# Side-chain swaps in a minibinder against a hydrolase

The target was a hydrolase: MSSYDAVIFDNDGVLTQLTAGELVEEAVRETLAAVGVDSPRERDVEALYGHDPAAVREVCEAYDLDPESVWRLRERKASRAQQAAMRAGDKPLYEDVTAVRSLDAGKGLVSNNQHETVEFVLSHFGLADQFQCCYGREPTLDGVGRMKPEPYYLQRAIEDLGCERALYVGDSECDVRVARRSGIDSAFLRRSHRRDYDLAVDPTYEVESLHALVDRVSE

The starting minibinder was: MEYYYPFDDGLENELERYASERSESYNSLRNKLINDHGLDYDTLYELRKQFSGPFEFREFLEELLR

This is the structural model for those sequences.
């Protein structure tokens, strides 16, 4: 009977609920205001809202701004907005995260969210002792380029855990793809927000809760 | 208001947003790209990297799906 040496989790939609888009949009507008862009165009806001290093560089060049400094500030403001939401109870854990605490395996957290935000999730919700490693994206434009489905951060988690058989748990198609690119199995977690979501790739498992996930992998 | 920040890769999120603007489901848009244009996700993912930003990619999609 095979089992996994390690189970690695996404955060948003898996451990914590999703982030309201308006929090990130407000952080972007605050970033632009802070660097002196008083009347930003829609394309300026969209460039910093999304995850496109070329768009960020283009906007920053137009305003004679350092793109790495601007992006670092954008990431800090977006992270602090999310941290405030978590303190307020507006971005809670899913109920079934309790199942993760009972899982007998090495555990990692790999998320496209900012690394600072991922660290805050673990500390704020008292999960830090459950996870042997965590990776969110670095607050640099290189960090954006390393986001899932690029395997960079997941491969580092696999290395840190020293595992031969790992499972990646996520709630989106990019999670299934990053697991495939990293040579490990995947579990697709069909949360309610994914009820009508079609996958174009096949995960190793599909489950509807973390309770079901733990039952499946504990055999 | 219940819209959520997409932490998935930028391509999936841009396609979802574009589908919504067309009053179309994401699945319907993806099926058109695959079936009518031979553009599966992995092909689009690499293609997207060649555009300078989301507006330029959206213009490409608009022309393609005209």
């Amino acid at each position: 009977m095979s089992s996994y040496d390690a189970v690695i989790f996404d955060n948003d939609g898996v451990l914590t609920q999703l982030t309201a888009g308006e929090l990130v949009e407000e952080a972007v507008r605050e970033t632009l205001a802070a660097v002196g862009v008083d009347s930003p165009r829609e394309r300026d806001v969209e460039a910093l809202y999304g995850h496109d290093p070329a768009a960020v560089r283009e906007v920053c060049e137009a305003y004679d701004l350092d793109p790495e400094s601007v992006w670092r500030l954008r990431e800090r403001k977006a992270s602090r907005a999310q941290q405030a939401a978590m303190r307020a109870g507006d971005k809670p854990l899913y109920e079934d995260v309790t199942a993760v605490r009972s899982l007998d395996a090495g555990k990692g957290l790999v998320s496209n969210n900012q690394h600072e935000t991922v660290e805050f999730v673990l500390s704020h919700f008292g999960l830090a002792d459950q996870f042997q490693c965590c990776y969110g994206r670095e607050p640099t434009l290189d960090g954006v380029g390393r986001m899932k489905p690029e395997p960079y951060y997941l491969q580092r988690a696999i290395e840190d855990l020293g595992c031969e058989r790992a499972l990646y748990v996520g709630d989106s198609e990019c999670d299934v793809r990053v697991a495939r690119r990293s040579g490990i199995d995947s579990a697709f977690l069909r949360r309610s927000h994914r009820r009508d979501y079609d996958l174009a790739v096949d995960p190793t498992y599909e489950v509807e809760s973390l309770h079901a996930l733990v039952d499946r992998v504990s055999e | 208001m219940e819209y959520y920040y997409p932490f998935d890769d930028g391509l999936e999120n841009e396609l979802e947003r574009y589908a919504s603007e067309r009053s179309e489901s994401y699945n319907s848009l993806r099926n058109k790209l695959i079936n009518d244009h031979g553009l599966d996700y992995d092909t689009l993912y690499e293609l997207r990297k060649q555009f300078s930003g989301p507006f330029e990619f959206r213009e490409f999609l608009e022309e393609l799906l005209r």

All structures here were computed rather than measured, so every effect on binding is a prediction.

## Helix 2 and the N-terminal loop

In a word, the prediction for the binder swap R30D was worse, and by a wide margin. R30 had formed a salt bridge with target E173, despite lying near target R177. Aspartate would set acid against acid, a plausible cause, although the variant could not be placed reliably on the target. The starting design remained the baseline.

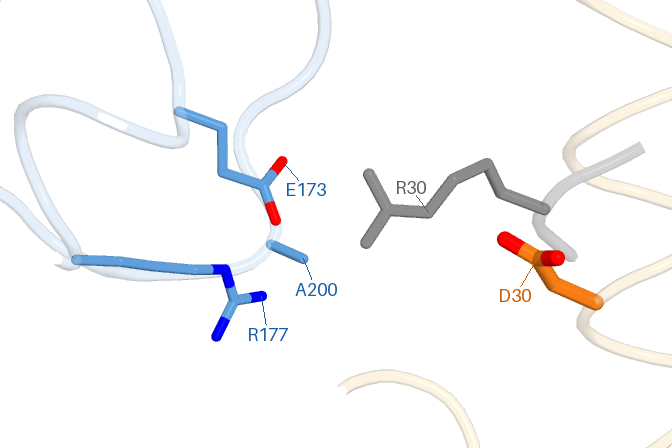
R30D laid onto the earlier pose, with the old side chain gray, the new one orange, and target E173, R177 and A200 blue. In every panel, a dashed line is a polar contact in that particular model; the text counts only contacts that most of the models share.

If tested, Y4K/F7P/D42E was expected to come out level with the baseline. K4 kept the contact with target L18 and added a salt bridge to D171, while P7 traded the phenyl ring's packing against target D12, N112 and N113 for H51. E42 preserved the bridges to target R177 and R181. Gains and losses may have cancelled, and the swaps were not kept.

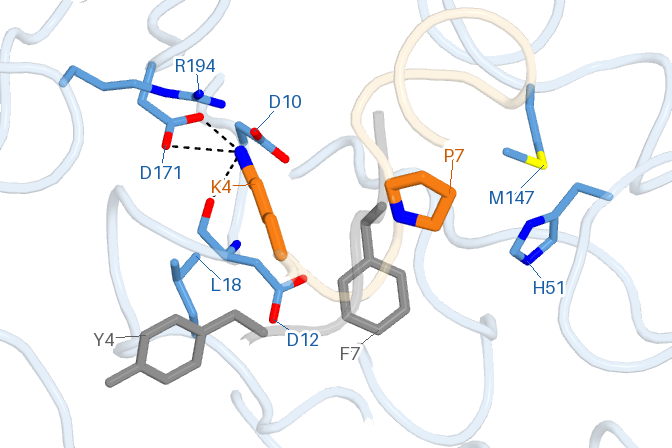
F7P and Y4K near target D12, L18, H51, D171 and R194.

For the F7H/R17M variant, predicted binding strength held steady. H7 still lay against target D12, kept its backbone hydrogen bond to N112 and added a bond to T19. M17 gave up the salt bridge to target E46, so that bridge was either dispensable or compensated for. The baseline stood.

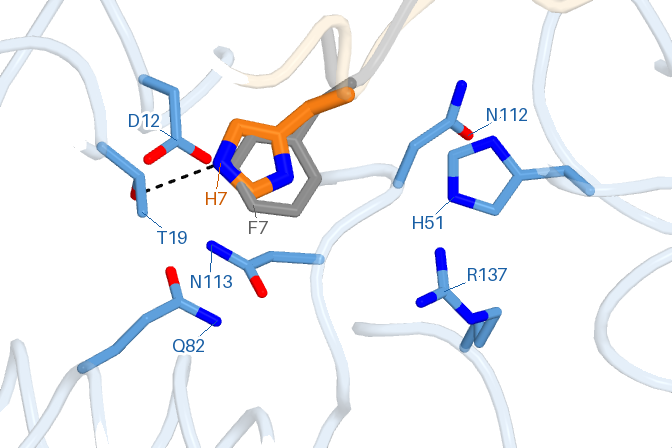
F7H among target D12, T19, N112 and N113.

## Helices 3 and 4

The computed call on P54M was better. Proline, at the start of helix 4, had only grazed target D52 and A55. Methionine packed against both and against E46, and its backbone hydrogen-bonded to D52. Longer reach and a backbone NH, which proline lacks, could each have helped. P54M entered the baseline.

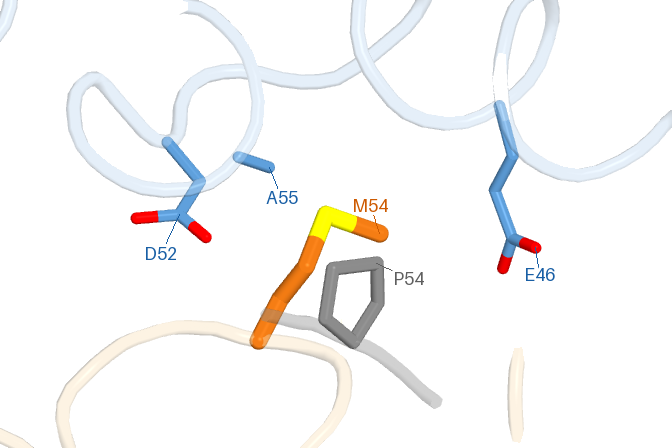
P54M beside target E46, D52 and A55.

The D42H/R58P swaps severely compromised predicted affinity and were dropped. D42 had paired with target R177 and R181, and R58 with target E46. Both charges went, and proline may also have distorted helix 4. No dependable bound arrangement emerged, and the blame could not be divided.

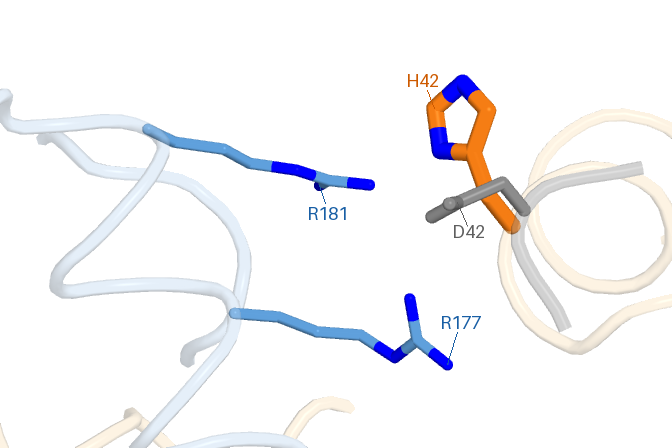
D42H laid onto the earlier pose, beside target R177 and R181.

## The N-terminal loop and the helical contacts

Modelled binding after E2S/F7P was reduced. E2 had made no lasting contact, and serine only brushed target E22. F7 had nestled against target D12, Q82, N112 and N113, whereas proline scarcely reached N112. Lost ring packing may have mattered, though F7P had been tolerated earlier, with different partners and with proline resting against target H51. Neither swap was kept.

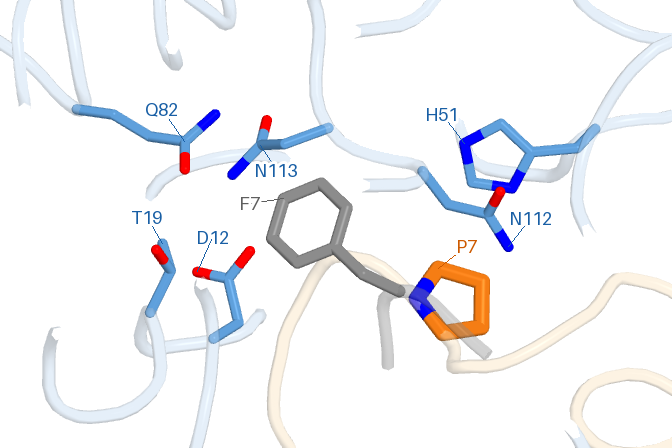
F7P near target D12, Q82, N112 and N113.

One word covered the prediction for Y4K/D42E: neutral. K4 exchanged packing against target L18 for a backbone hydrogen bond to Y49. E42 again bridged target R177 and R181, suggesting that either acid could reach these arginines. The baseline did not change.

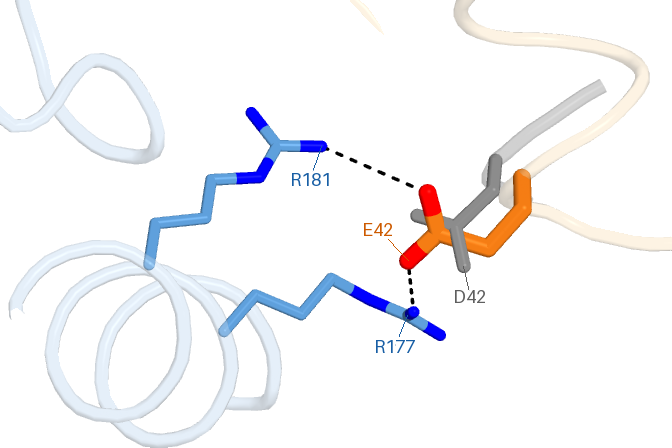
D42E facing target R177 and R181.

In a test, K49R/F55D was expected to fall behind the baseline. R49 retained the salt bridge to target E150. F55 had covered target R43, E46, A47 and A55, but aspartate hardly met R43. A small charged group probably suited this partly nonpolar, partly acidic patch poorly, and the pair was set aside.

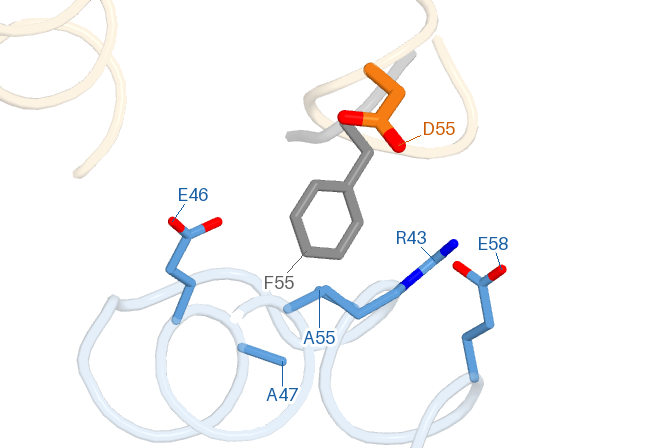
F55D beside target R43, E46, A47 and A55.

For E2S/F7P/T43D, the computed strength of binding shrank. Binder position 43 held no steady contact before or after, and S2 again only skimmed target E22. P7 lost the ring's packing and the backbone bond to target N112. This step echoed E2S/F7P and was likewise discarded.

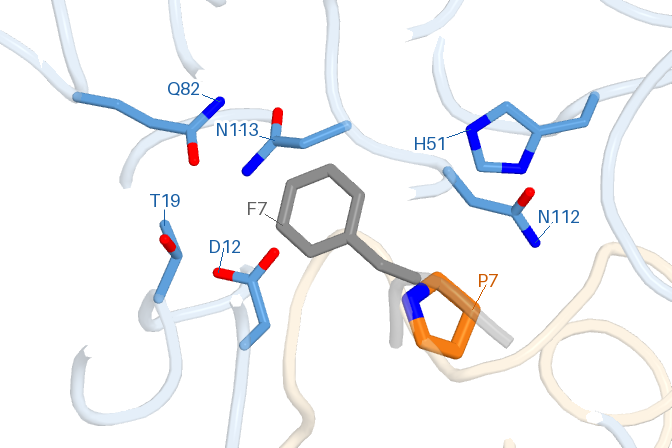
F7P with target D12, H51, Q82 and N112.

The modelled verdict on Y3L/D8T/D42E was better. L3 packed against target G21, E22, E25 and Y49, replacing a backbone bond to G21. T8 surrendered aspartate's bonds to target S172 and R194, but gained a backbone bond to N112 and removed a negative charge near D171. E42 kept its arginine partners. New packing or reduced repulsion could explain the gain, though no swap was isolated. All three were carried forward.

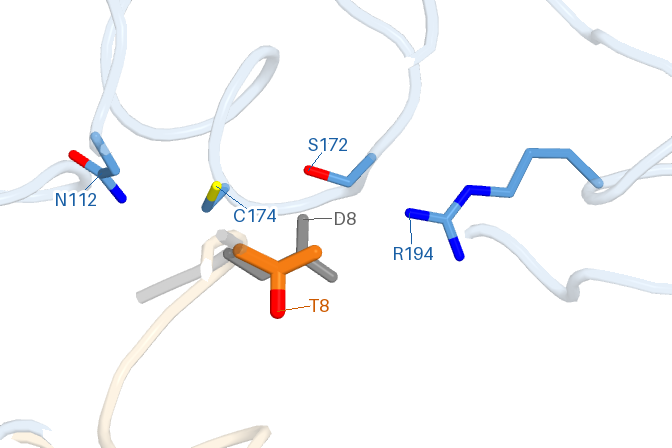
D8T among target N112, S172, C174 and R194.

The Y5R/R17K/E42R swaps weakened predicted affinity and were rejected. Y5, which in this baseline lay against target D12 and L18, became an arginine that bridged to target D171 but sat near the like-charged R194. K17 lost the bridge to target E46, and R42 lost those to target R177 and R181. Reversing the charge opposite those arginines was a likely contributor.

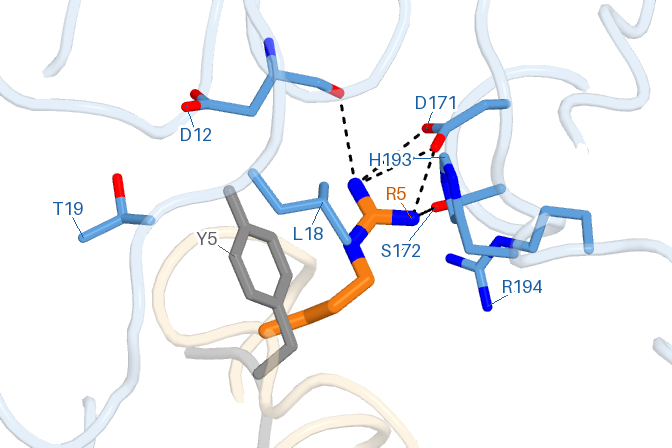
Y5R near target D12, L18, D171 and R194.

Predicted binding after Y5F/N27V/E42Y was sharply reduced. F5, lacking a hydroxyl, lost the hydrogen bond to target D12 and settled against V24, Y49 and H51. V27 lost the hydrogen bond to target D198, and Y42 leaned on target R177 without any salt bridge. Packing apparently could not replace these polar contacts, and the baseline stayed.

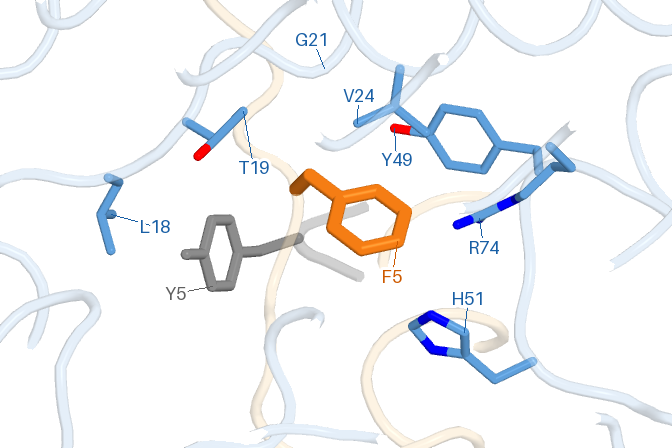
Y5F among target T19, V24, Y49 and H51.

## Helices 2 and 3

In a word, P6H/Y45D/G53N was predicted to be neutral. H6 lost proline's packing against target Y49, and D45 abandoned tyrosine's contacts with target P149, E150 and R181. N53, however, packed against target A54 and A55 and hydrogen-bonded to E58, perhaps offsetting those losses. None of the swaps was retained.

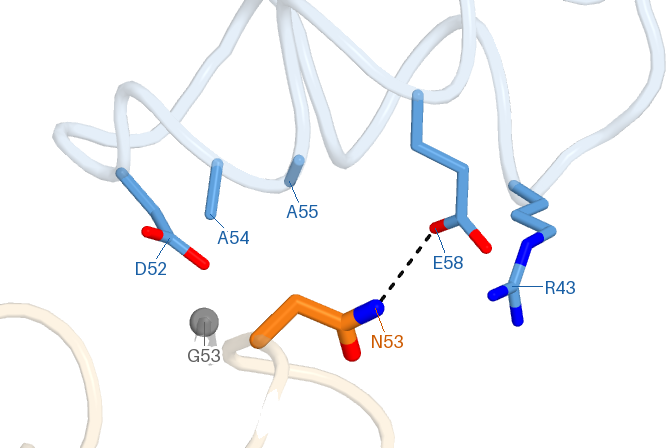
G53N beside target A54, A55 and E58.

If tested, E42P/R48V was expected to finish far behind the baseline. These swaps removed the charges that had paired with target R177, R181 and D52, and put a proline inside helix 3. Lost attraction and a disturbed helix were both plausible causes, but the variant had no trustworthy placement to inspect. It was dropped.

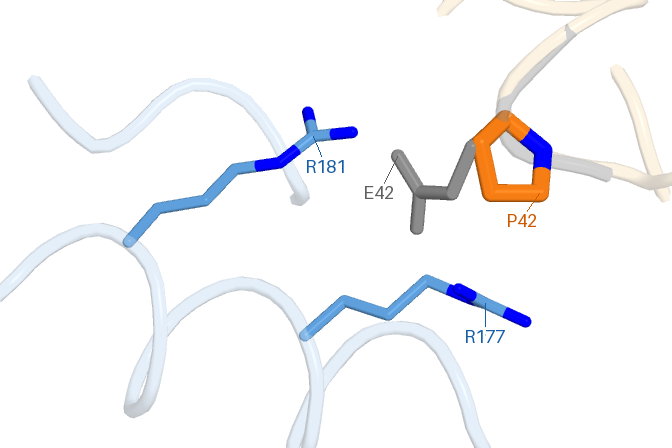
E42P laid onto the earlier pose, near target R177 and R181.

For the N31R variant, predicted binding strength grew. Asparagine had made no consistent contact, while the longer, positive arginine reached from helix 2 to form a salt bridge with target D198. This step probably worked by recruiting an idle position, and N31R joined the baseline.

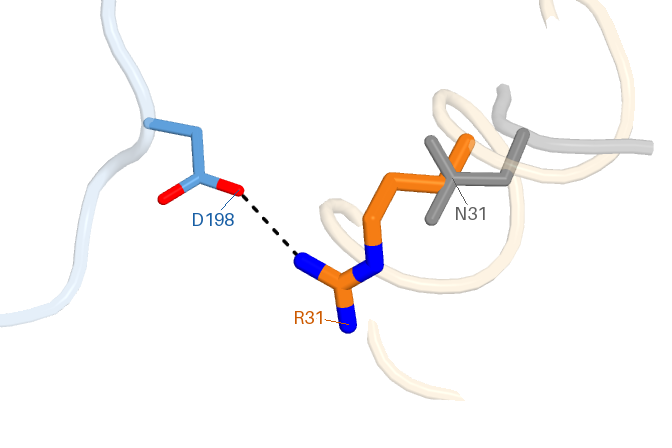
N31R beside target D198.

## Helix 4, the loop and helix 1

The computed call on M54Q was no difference. Glutamine gave up packing against target E46 and A55, but kept the backbone bond to D52 and added a side-chain bond to it. Methionine's nonpolar character therefore seemed unnecessary. The baseline kept M54 at this step.

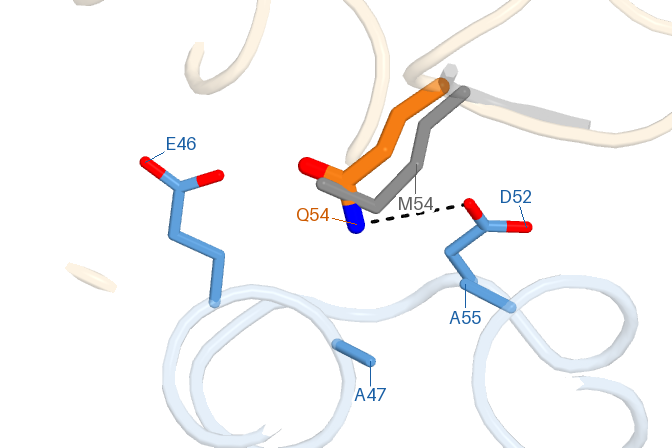
M54Q near target E46, D52 and A55.

The L3Y/M54P swaps, both returns to starting residues, lowered predicted affinity. Y3 kept the backbone bond to target G21 that L3 made in this baseline, and added contacts with target Y49. P54 still touched target E46 and D52 but lost the backbone bond to D52 and the packing against A55. That fitted the earlier evidence against proline here, though Y3 may have contributed. Neither was kept.

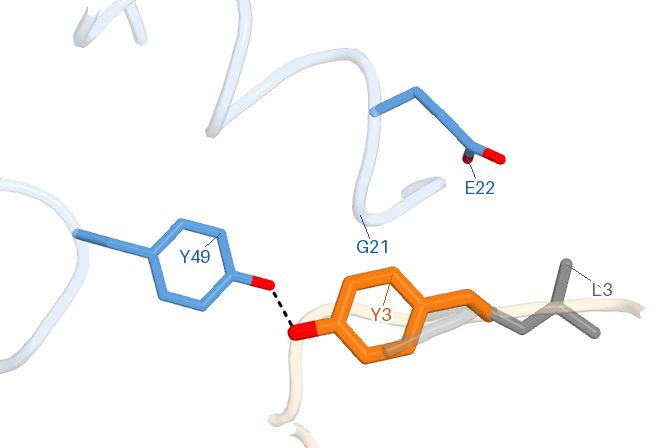
L3Y beside target G21, E22 and Y49.

Modelled binding after N13F/M54Q was improved. On helix 1, N13 had hydrogen-bonded to target H51, whereas phenylalanine spread across target Y49, G50 and H51. Q54 again bonded to target D52. Since M54Q alone had been neutral, the new aromatic packing was the likelier source of the gain. Both swaps were kept.

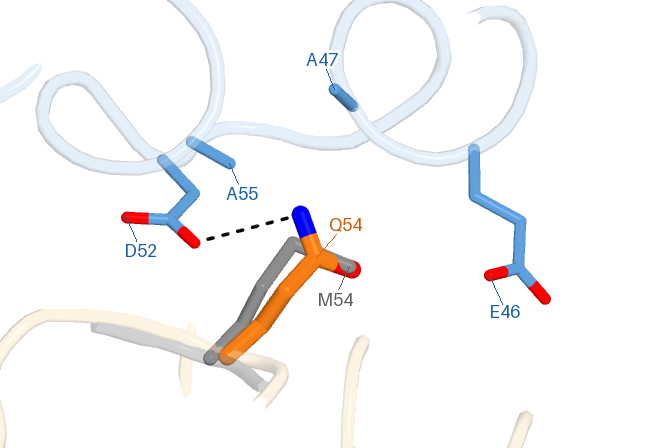
M54Q with target E46, A47, D52 and A55.

## The whole interface

The best design carried Y3L/D8T/N13F/N31R/D42E/P54Q and was predicted to bind far better than the start: MELYYPFTDGLEFELERYASERSESYNSLRRKLINDHGLDYETLYELRKQFSGQFEFREFLEELLR

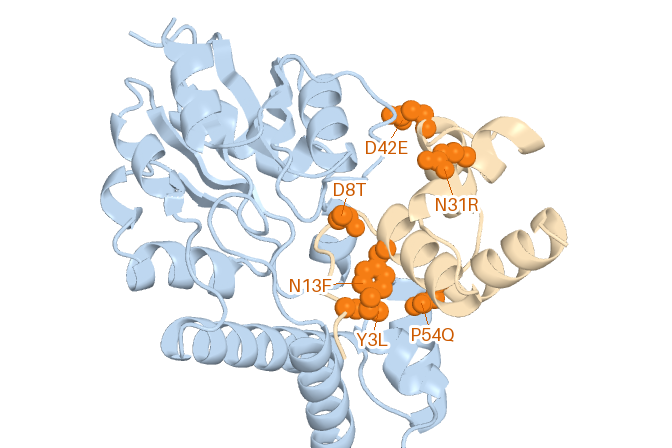
The final complex, with the target pale blue, the binder pale orange and the changed side chains as orange spheres.

The predictions favored matched charges along the binder's helices: arginines at 30 and 31 for target E173 and D198, and either acid at 42 for target R177 and R181. Binder R48, K49 and R58 also met target acids, though none was changed alone.

They also favored aromatic packing from binder Y5, F7, F13 and F55, with histidine tolerated at 7. Position 54 did best with methionine or glutamine, whose backbones could bond to target D52. Binder L3 and T8 were favored as part of a combination.

The changes to avoid, by these predictions, were an acid at binder position 30, loss of the acid at 42, aspartate at 55, and proline in the contacting helices or, usually, at 7. Apart from those at 30 and 54, these warnings rested on swaps made together with others.